# Designing a minibinder against a Streptomyces ester cyclase

The target is an ester cyclase from Streptomyces, with this sequence: MEQLEKNKRIARQALVELWTEGDLTATDRLFHPTFVSHQNPGEMPIPEVRGLAELRKYVLDFRNAFLNFADHVSIQCAEGELVATRFVSSGVHTGTFWGIAPTGRQVEWSGTTIDRIVDGKIIENWVNWDSASMLQQIRAT

The starting binder has this sequence: SPEAAENEKKRKEIVELIQKYKASMSAADQKELKRRGVAMGTGDPEEFSEFLAFLQDVEKRLQ

Modelled complex:
């Protein structure tokens, strides 16, 4: 029970410290060096993100494309080594993303991550996020 | 509406200036950029005008 609350905190810290605040040093503190992310945006498959250097680049790709990029945690539950987190991502489309030139649109989309946490570090996760909604919003004129 | 068209024109100008100058901005200007970026979601014409004015000032200082 105390370990599950600690694990929920670690999962939340990844979304707050790394993704929202942009503290790239959080990768070493919160993630295992062999980390693998299985990303499922829904619109098209994208490659796994493997290791901390690729994770930092992936985070920077979003943060460079969306001004004020933030992840807001809404729901968490935990069991065993797993933490499920429902989040809402937001930002302003100010950089090229997936080949789409910046539109200046404020966007918001939801997603869910399931983090596997071992020895206080995230070693693997599965992320589904609503890229169709994101694309519809940035294409709105 | 003429107001909606004017806001879209400002939105385009704001995005162009951000794309051109963000990497060259000082830390103080990048902090101000983040604060003013909220305007892009509100649709407030005065906030758009103030944001554009800020970015035009950044452009002038960097030239």

All structures and effects on binding here are computed estimates, and none has been tested by experiment.

## Round 1: K12L

Does K12L damage binding compared with the parent, the best design so far?

It doesn't; predicted binding is stable. K12, in the binder's first helix, has no lasting contact with the target, and leucine only grazes the target's T103. So small a contact probably offers little reward for a hydrophobic side chain. The starting design remains the parent.

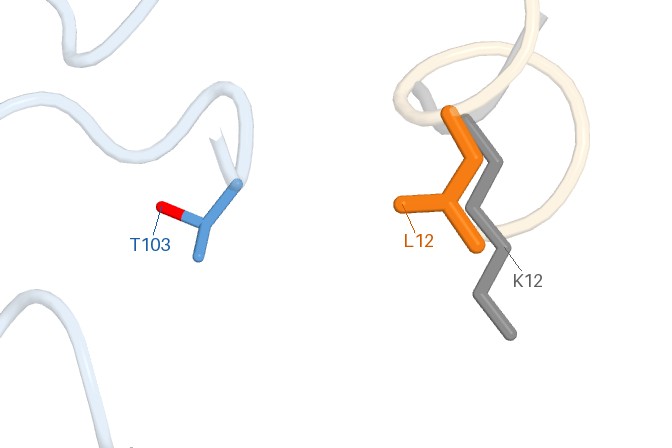
K12L is shown near T103, with the old side chain in gray, the new one in orange and the target in blue. The close-ups each come from a single predicted structure, whose polar contacts are dashed; the discussion ignores those that don't recur across predictions.

## Round 2: M40V and G41Y

How do M40V and G41Y alter the way the binder recognises the target?

Predicted recognition worsens sharply. In the parent's second helix, M40 rests against the target's V92 and G104, while G41 brushes its Q106. The variant has no reliable binding pose. Valine may lack methionine's reach, and tyrosine may crowd a spot that suits glycine, but their effects cannot be separated. Neither is kept.

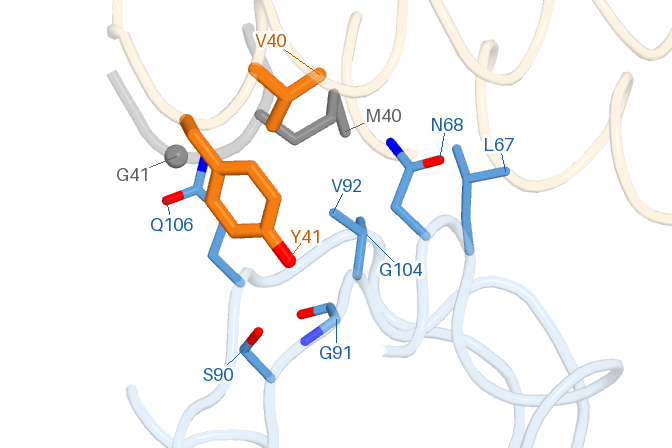
M40V and G41Y are shown with target residues including V92, G104 and Q106.

## Round 3: I18H

How does I18H change the interaction between binder and target?

The modelled interaction is greatly diminished. I18, in the first helix, packs against T94 in a target loop, and with histidine the binder cannot be placed with confidence. Threonine has a methyl group that suits an aliphatic neighbour, so a flat, more polar ring is plausibly a poor substitute. I18 stays.

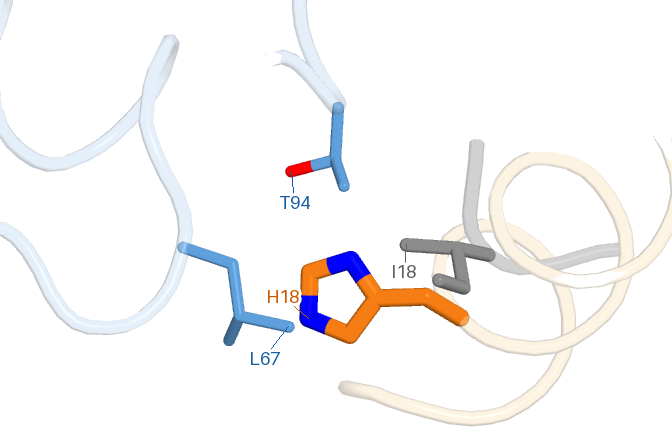
I18H is shown with the target's L67 and T94.

## Round 4: L33V

What happens to affinity when L33V is introduced?

Predicted affinity falls steeply. L33, in the second helix, makes a hydrophobic contact with the target's L67, whereas the valine variant finds no convincing pose. Valine is also hydrophobic, but it is shorter and branches next to the backbone, which suggests that shape matters here as well. The parent keeps leucine.

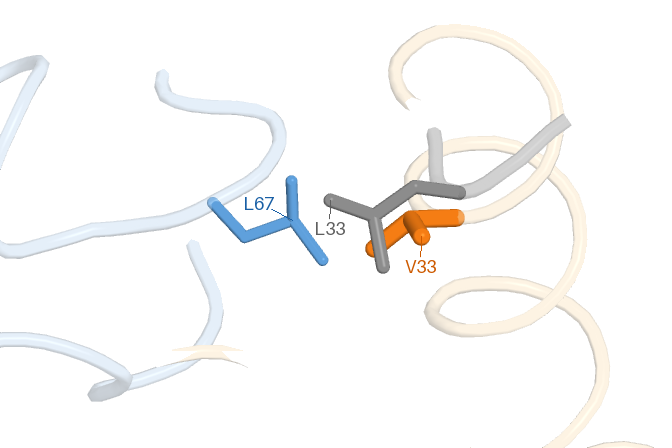
L33V is shown beside the target's L67, with the variant laid onto the parent's pose.

## Round 5: R11E and Q19S

What verdict would you give R11E with Q19S?

Strongly unfavourable; predicted binding goes far down. Both sit in the first helix, where R11 lies against the target's G104 and hydrogen bonds to its backbone, and Q19 packs against the target's P102. The variant's pose is uncertain.

Glutamate might seem attractive, since R11 is close to the target's similarly positive R105. However, it cannot donate arginine's hydrogen bond, and serine may be too short to reach P102. Either could explain the loss, and both are dropped.

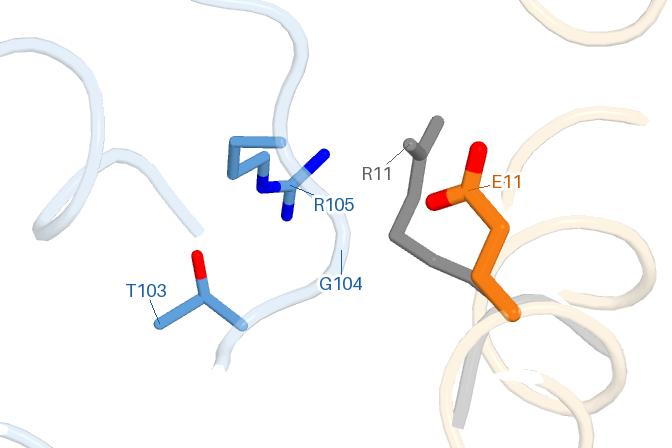
R11E is shown with the target's T103, G104 and R105, with the variant laid onto the parent's pose.

## Round 6: E8M

What does E8M do to the binder's affinity?

It lowers predicted affinity substantially. E8, in the first helix, forms a salt bridge with the target's R105, which the uncharged methionine hardly reaches. The charge pair is the likely loss, and it may also help offset the positive charge of the binder's nearby R11. Glutamate is retained.

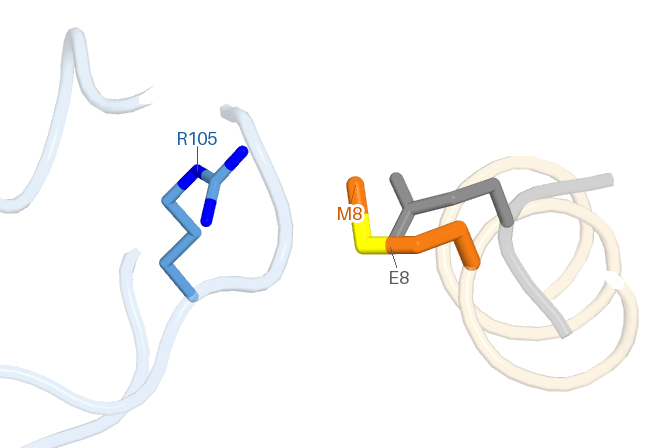
E8M is shown with the target's R105.

## Round 7: K22R and L33M

Do K22R and L33M together damage binding?

They do; predicted binding suffers badly. The parent's K22, in the first helix, just skims the target's R63 and N64, while L33 sits against its L67. With both mutations, no dependable pose emerges. The result fits the idea from L33V that this site prefers leucine's shape, although the bulkier arginine near R63 could also be responsible. Neither goes forward.

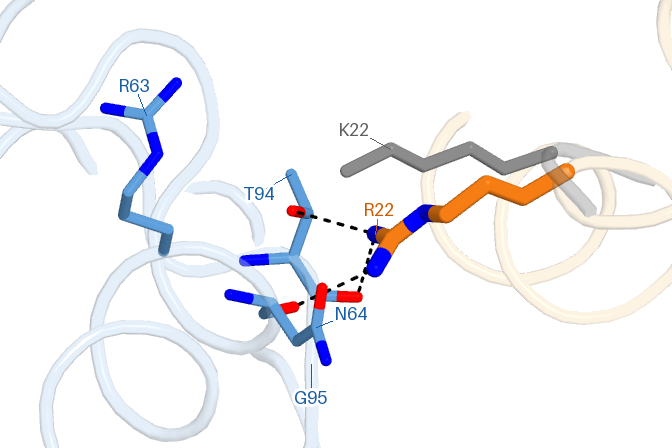
K22R is shown with the target's R63, N64, T94 and G95.

## Round 8: G37A and V38S

How do G37A and V38S affect recognition of the target?

Predicted recognition improves. In the second helix, G37 only brushes the target's L67, N68 and V92, whereas A37 packs against L67. V38 lightly touches N68, and S38 makes no steady contact. The binder's K34, already hydrogen bonded to N68 through the backbone, now packs against it too.

Alanine's methyl group plausibly fills a small gap and steadies the helix, while serine may give N68 more room. Neither is tested alone, so the credit belongs to the pair. This variant becomes the parent.

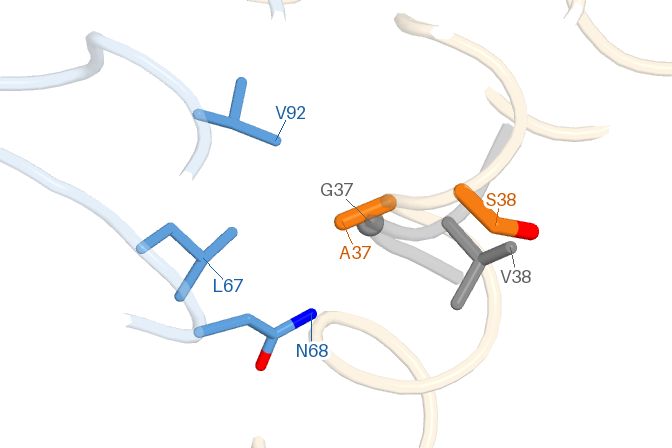
G37A and V38S are shown with the target's L67, N68 and V92.

## Round 9: M40L

How does M40L alter the interaction with the target?

The modelled interaction is diminished. M40 packs against the target's V92 and G104, while leucine here keeps only G104. Methionine's slender, flexible chain may fit this surface better than a branched one. The parent keeps M40.

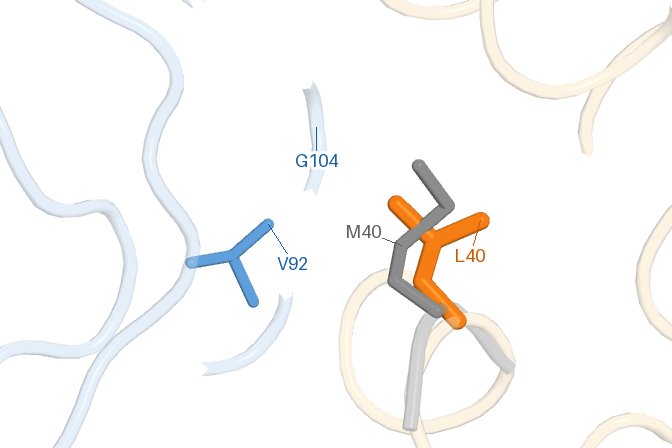
M40L is shown with the target's V92 and G104.

## Round 10: G41P

What happens to affinity when the binder takes on G41P?

Predicted affinity drops a long way. Proline packs against the target's Q106, which glycine only grazes, but the added contact brings no net benefit. Proline restricts the backbone and lacks an amide hydrogen, so it may distort this part of the second helix. Together with the variant carrying G41Y, this hints that the position needs glycine's small size or flexibility. G41 stays.

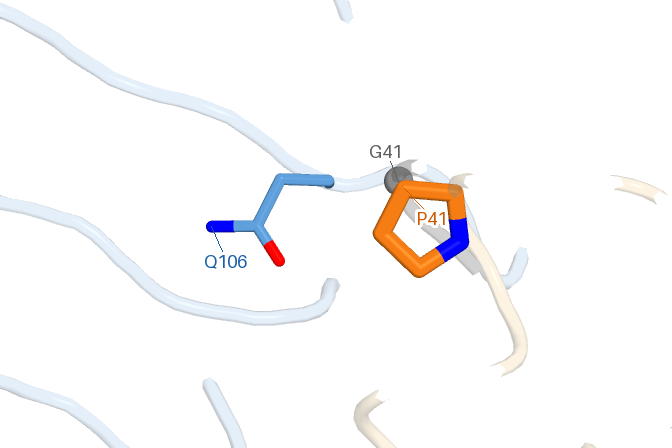
G41P is shown with the target's Q106.

## Round 11: K9A

What is the verdict on K9A?

Neutral; predicted binding is flat. Neither lysine nor alanine at this first-helix position makes a steady contact with the target. Unlike its neighbour E8, K9 appears to carry a charge that the interface can do without. The parent is unchanged.

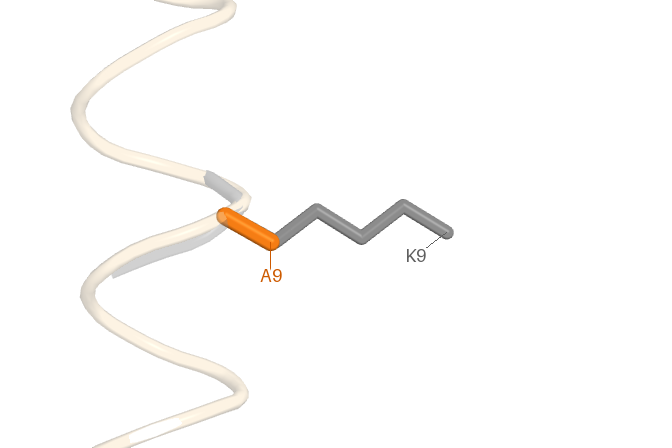
K9A is shown, with no target residue close enough to draw.

## Round 12: A5P

What does A5P do to affinity for the target?

It raises predicted affinity. Position 5 lies near the start of the first helix and has no lasting target contact before or after, so contacts do not explain the gain. Proline is often accommodated in a helix's opening turn, and it might stiffen the stretch leading to E8 and R11, though that is conjecture. The parent now carries A5P, G37A and V38S.

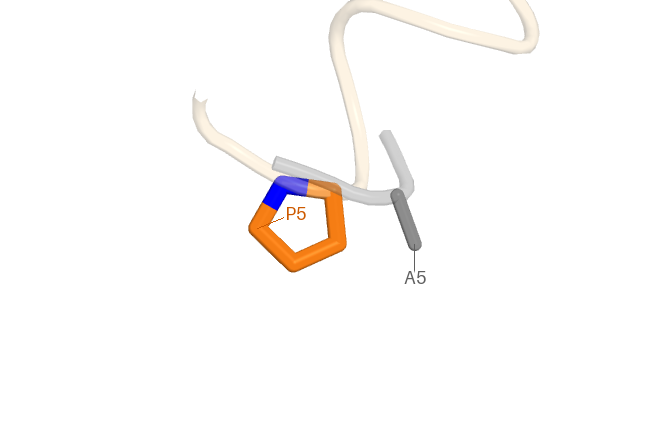
A5P is shown, with no target residue near enough to draw.

## Round 13: F48I

Does F48I harm binding to the target?

It does; predicted binding suffers. Position 48, in the third helix, has no steady target contact with either residue. Yet the binder's R11 loses its packing against the target's G104 and R105 and no longer lies close to R105's charge. The aromatic ring may support the helical bundle that positions R11, making this an indirect effect. F48 is retained.

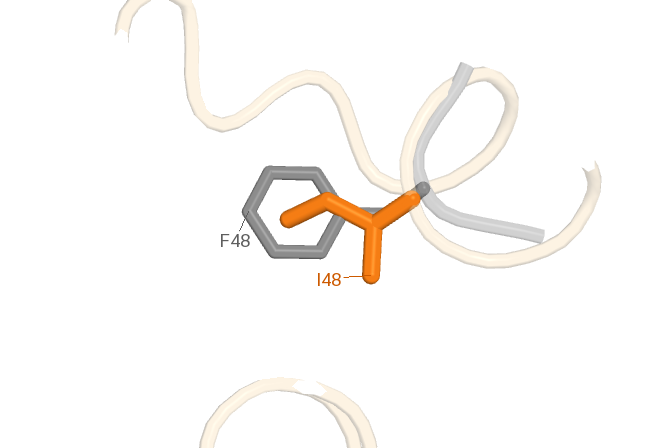
F48I is shown, with no target residue within drawing range.

## Round 14: A23K and Q56E

How do A23K and Q56E change the way the binder recognises the target?

Predicted recognition worsens. Position 23 in the first helix and position 56 in the third have no stable target contacts in either design. Elsewhere, the binder's S38 gains a hydrogen bond to the target's N68, while M40 loses its packing against V92 and G104. That trade may be a poor one, but it is unclear which mutation causes it. Both are discarded.

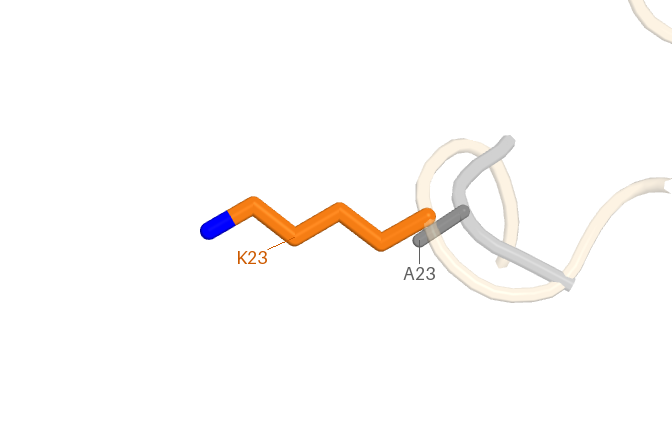
A23K is shown, with no target residue close enough to appear.

## Round 15: A27K and M40L

How do A27K and M40L alter the interaction?

The modelled interaction weakens. Position 27, in the second helix, makes no steady target contact as alanine or lysine. This time L40 packs against both of the target residues that M40 does, V92 and G104, so a missing contact does not explain the decline. Leucine may simply fit less well, as round 9 suggests, though A27K could contribute. The parent stands.

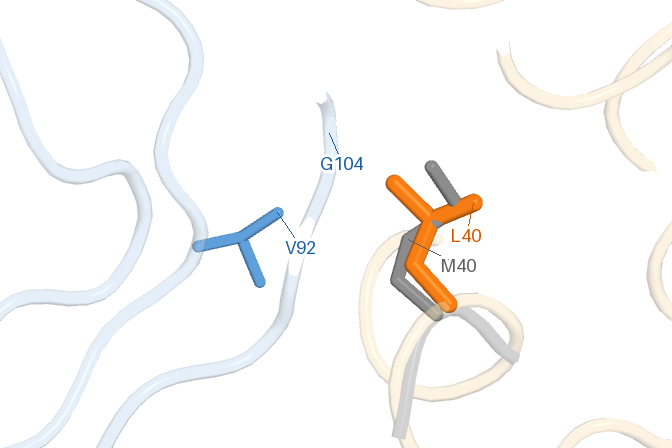
M40L is shown beside the target's V92 and G104.

## Round 16: K9A

What happens to affinity when K9A is introduced into the parent that carries A5P?

Predicted affinity holds steady. Once again, neither side chain engages the target. The same result in two backgrounds suggests that this position tolerates alanine without gaining from it. K9 remains.

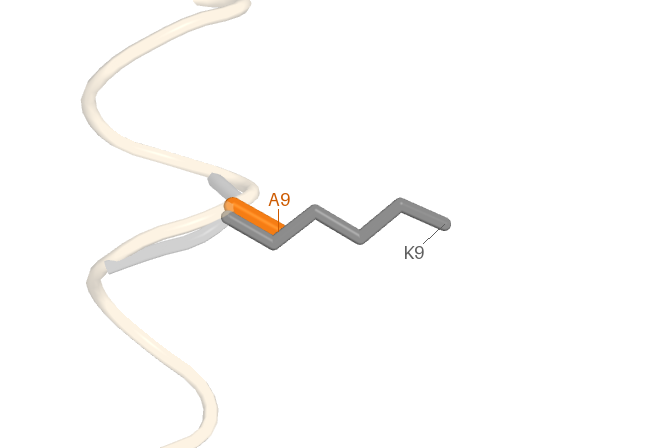
K9A is shown, with no target residue lying near enough to include.

## Round 17: K12L

What verdict would you give K12L in the current parent?

Unfavourable; predicted binding goes down. As in round 1, leucine grazes the target's T103 where lysine has no steady contact, and now the binder's R11 also packs against T103. These added contacts do not account for the decline. A mutation that is neutral in one background can evidently be costly in another, and it is not kept.

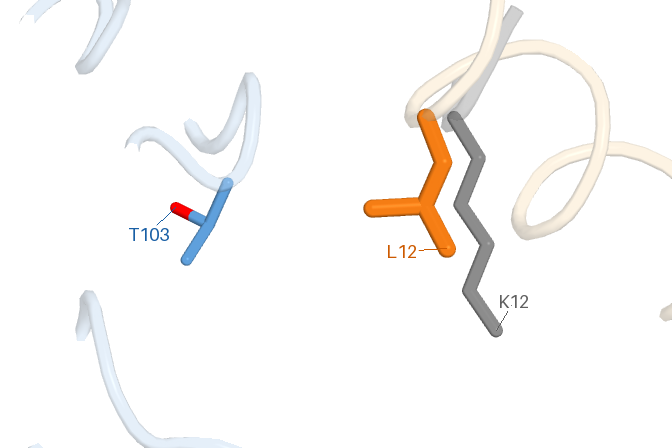
K12L is shown with the target's T103.

## Round 18: M40L and E47A

What do M40L and E47A do to the binder's affinity?

They lower predicted affinity sharply. L40 gives up methionine's packing against the target's V92 and G104 and only brushes Q106. Position 47, in the third helix, has no steady target contact either way. The binder's S38 gains a hydrogen bond to the target's N68, which again seems unable to make up for the lost packing. Every variant with M40L is predicted to fare worse than its parent, but E47A may share the blame here. Neither is kept.

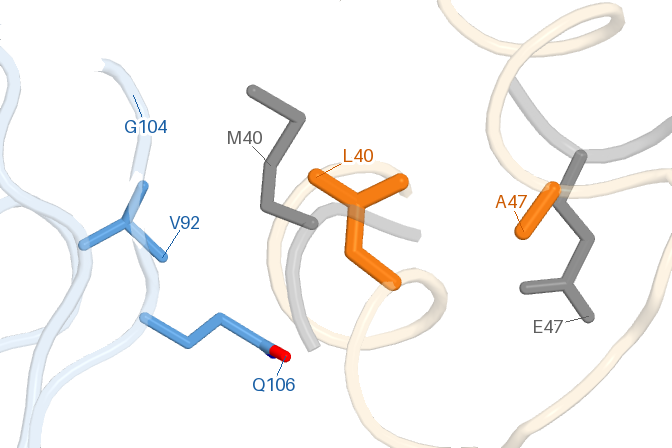
M40L and E47A are shown with the target's V92, G104 and Q106.

## What does this target want from a binder?

The best design comes from round 12 and carries A5P, G37A and V38S. It has a confidently modelled interface and is predicted to bind far better than the starting design.

Its sequence is: SPEAPENEKKRKEIVELIQKYKASMSAADQKELKRRASAMGTGDPEEFSEFLAFLQDVEKRLQ

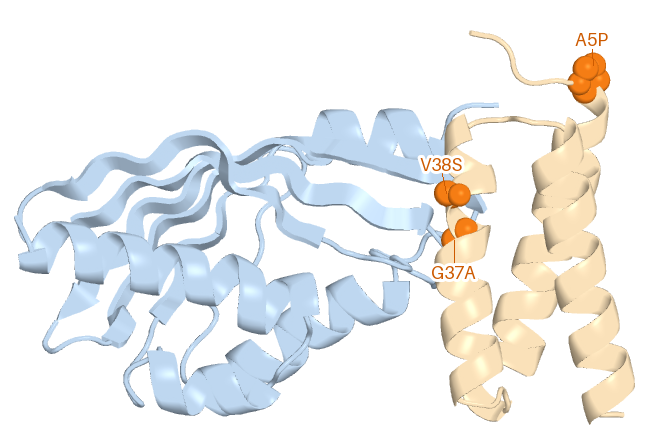
The final complex is shown with the target in pale blue, the binder in pale orange and the side chains that differ from the start as orange spheres.

On the binder's first helix, the predictions favor an acidic E8 opposite the target's R105, and R11 positioned to hydrogen bond to the backbone of G104. They also favor an aliphatic I18 against the target's T94. The binder's V15 and Q19 cover P102, although neither is varied alone.

On the second helix, they favor L33 and a small A37 against the target's L67, with A37 accompanied by S38. The binder's K34 holds the target's N68, and an unbranched M40 spans V92 and G104, with glycine beside it at position 41. Away from the interface, P5 and an aromatic F48 are preferred.

The predictions argue against removing E8's charge, putting histidine at 18, shortening L33, branching the side chain at 40 or placing proline at 41. Added contacts at T103, Q106 or N68 do not guarantee a gain, and the best modelled binding comes from preserving the existing anchors while making small changes around them.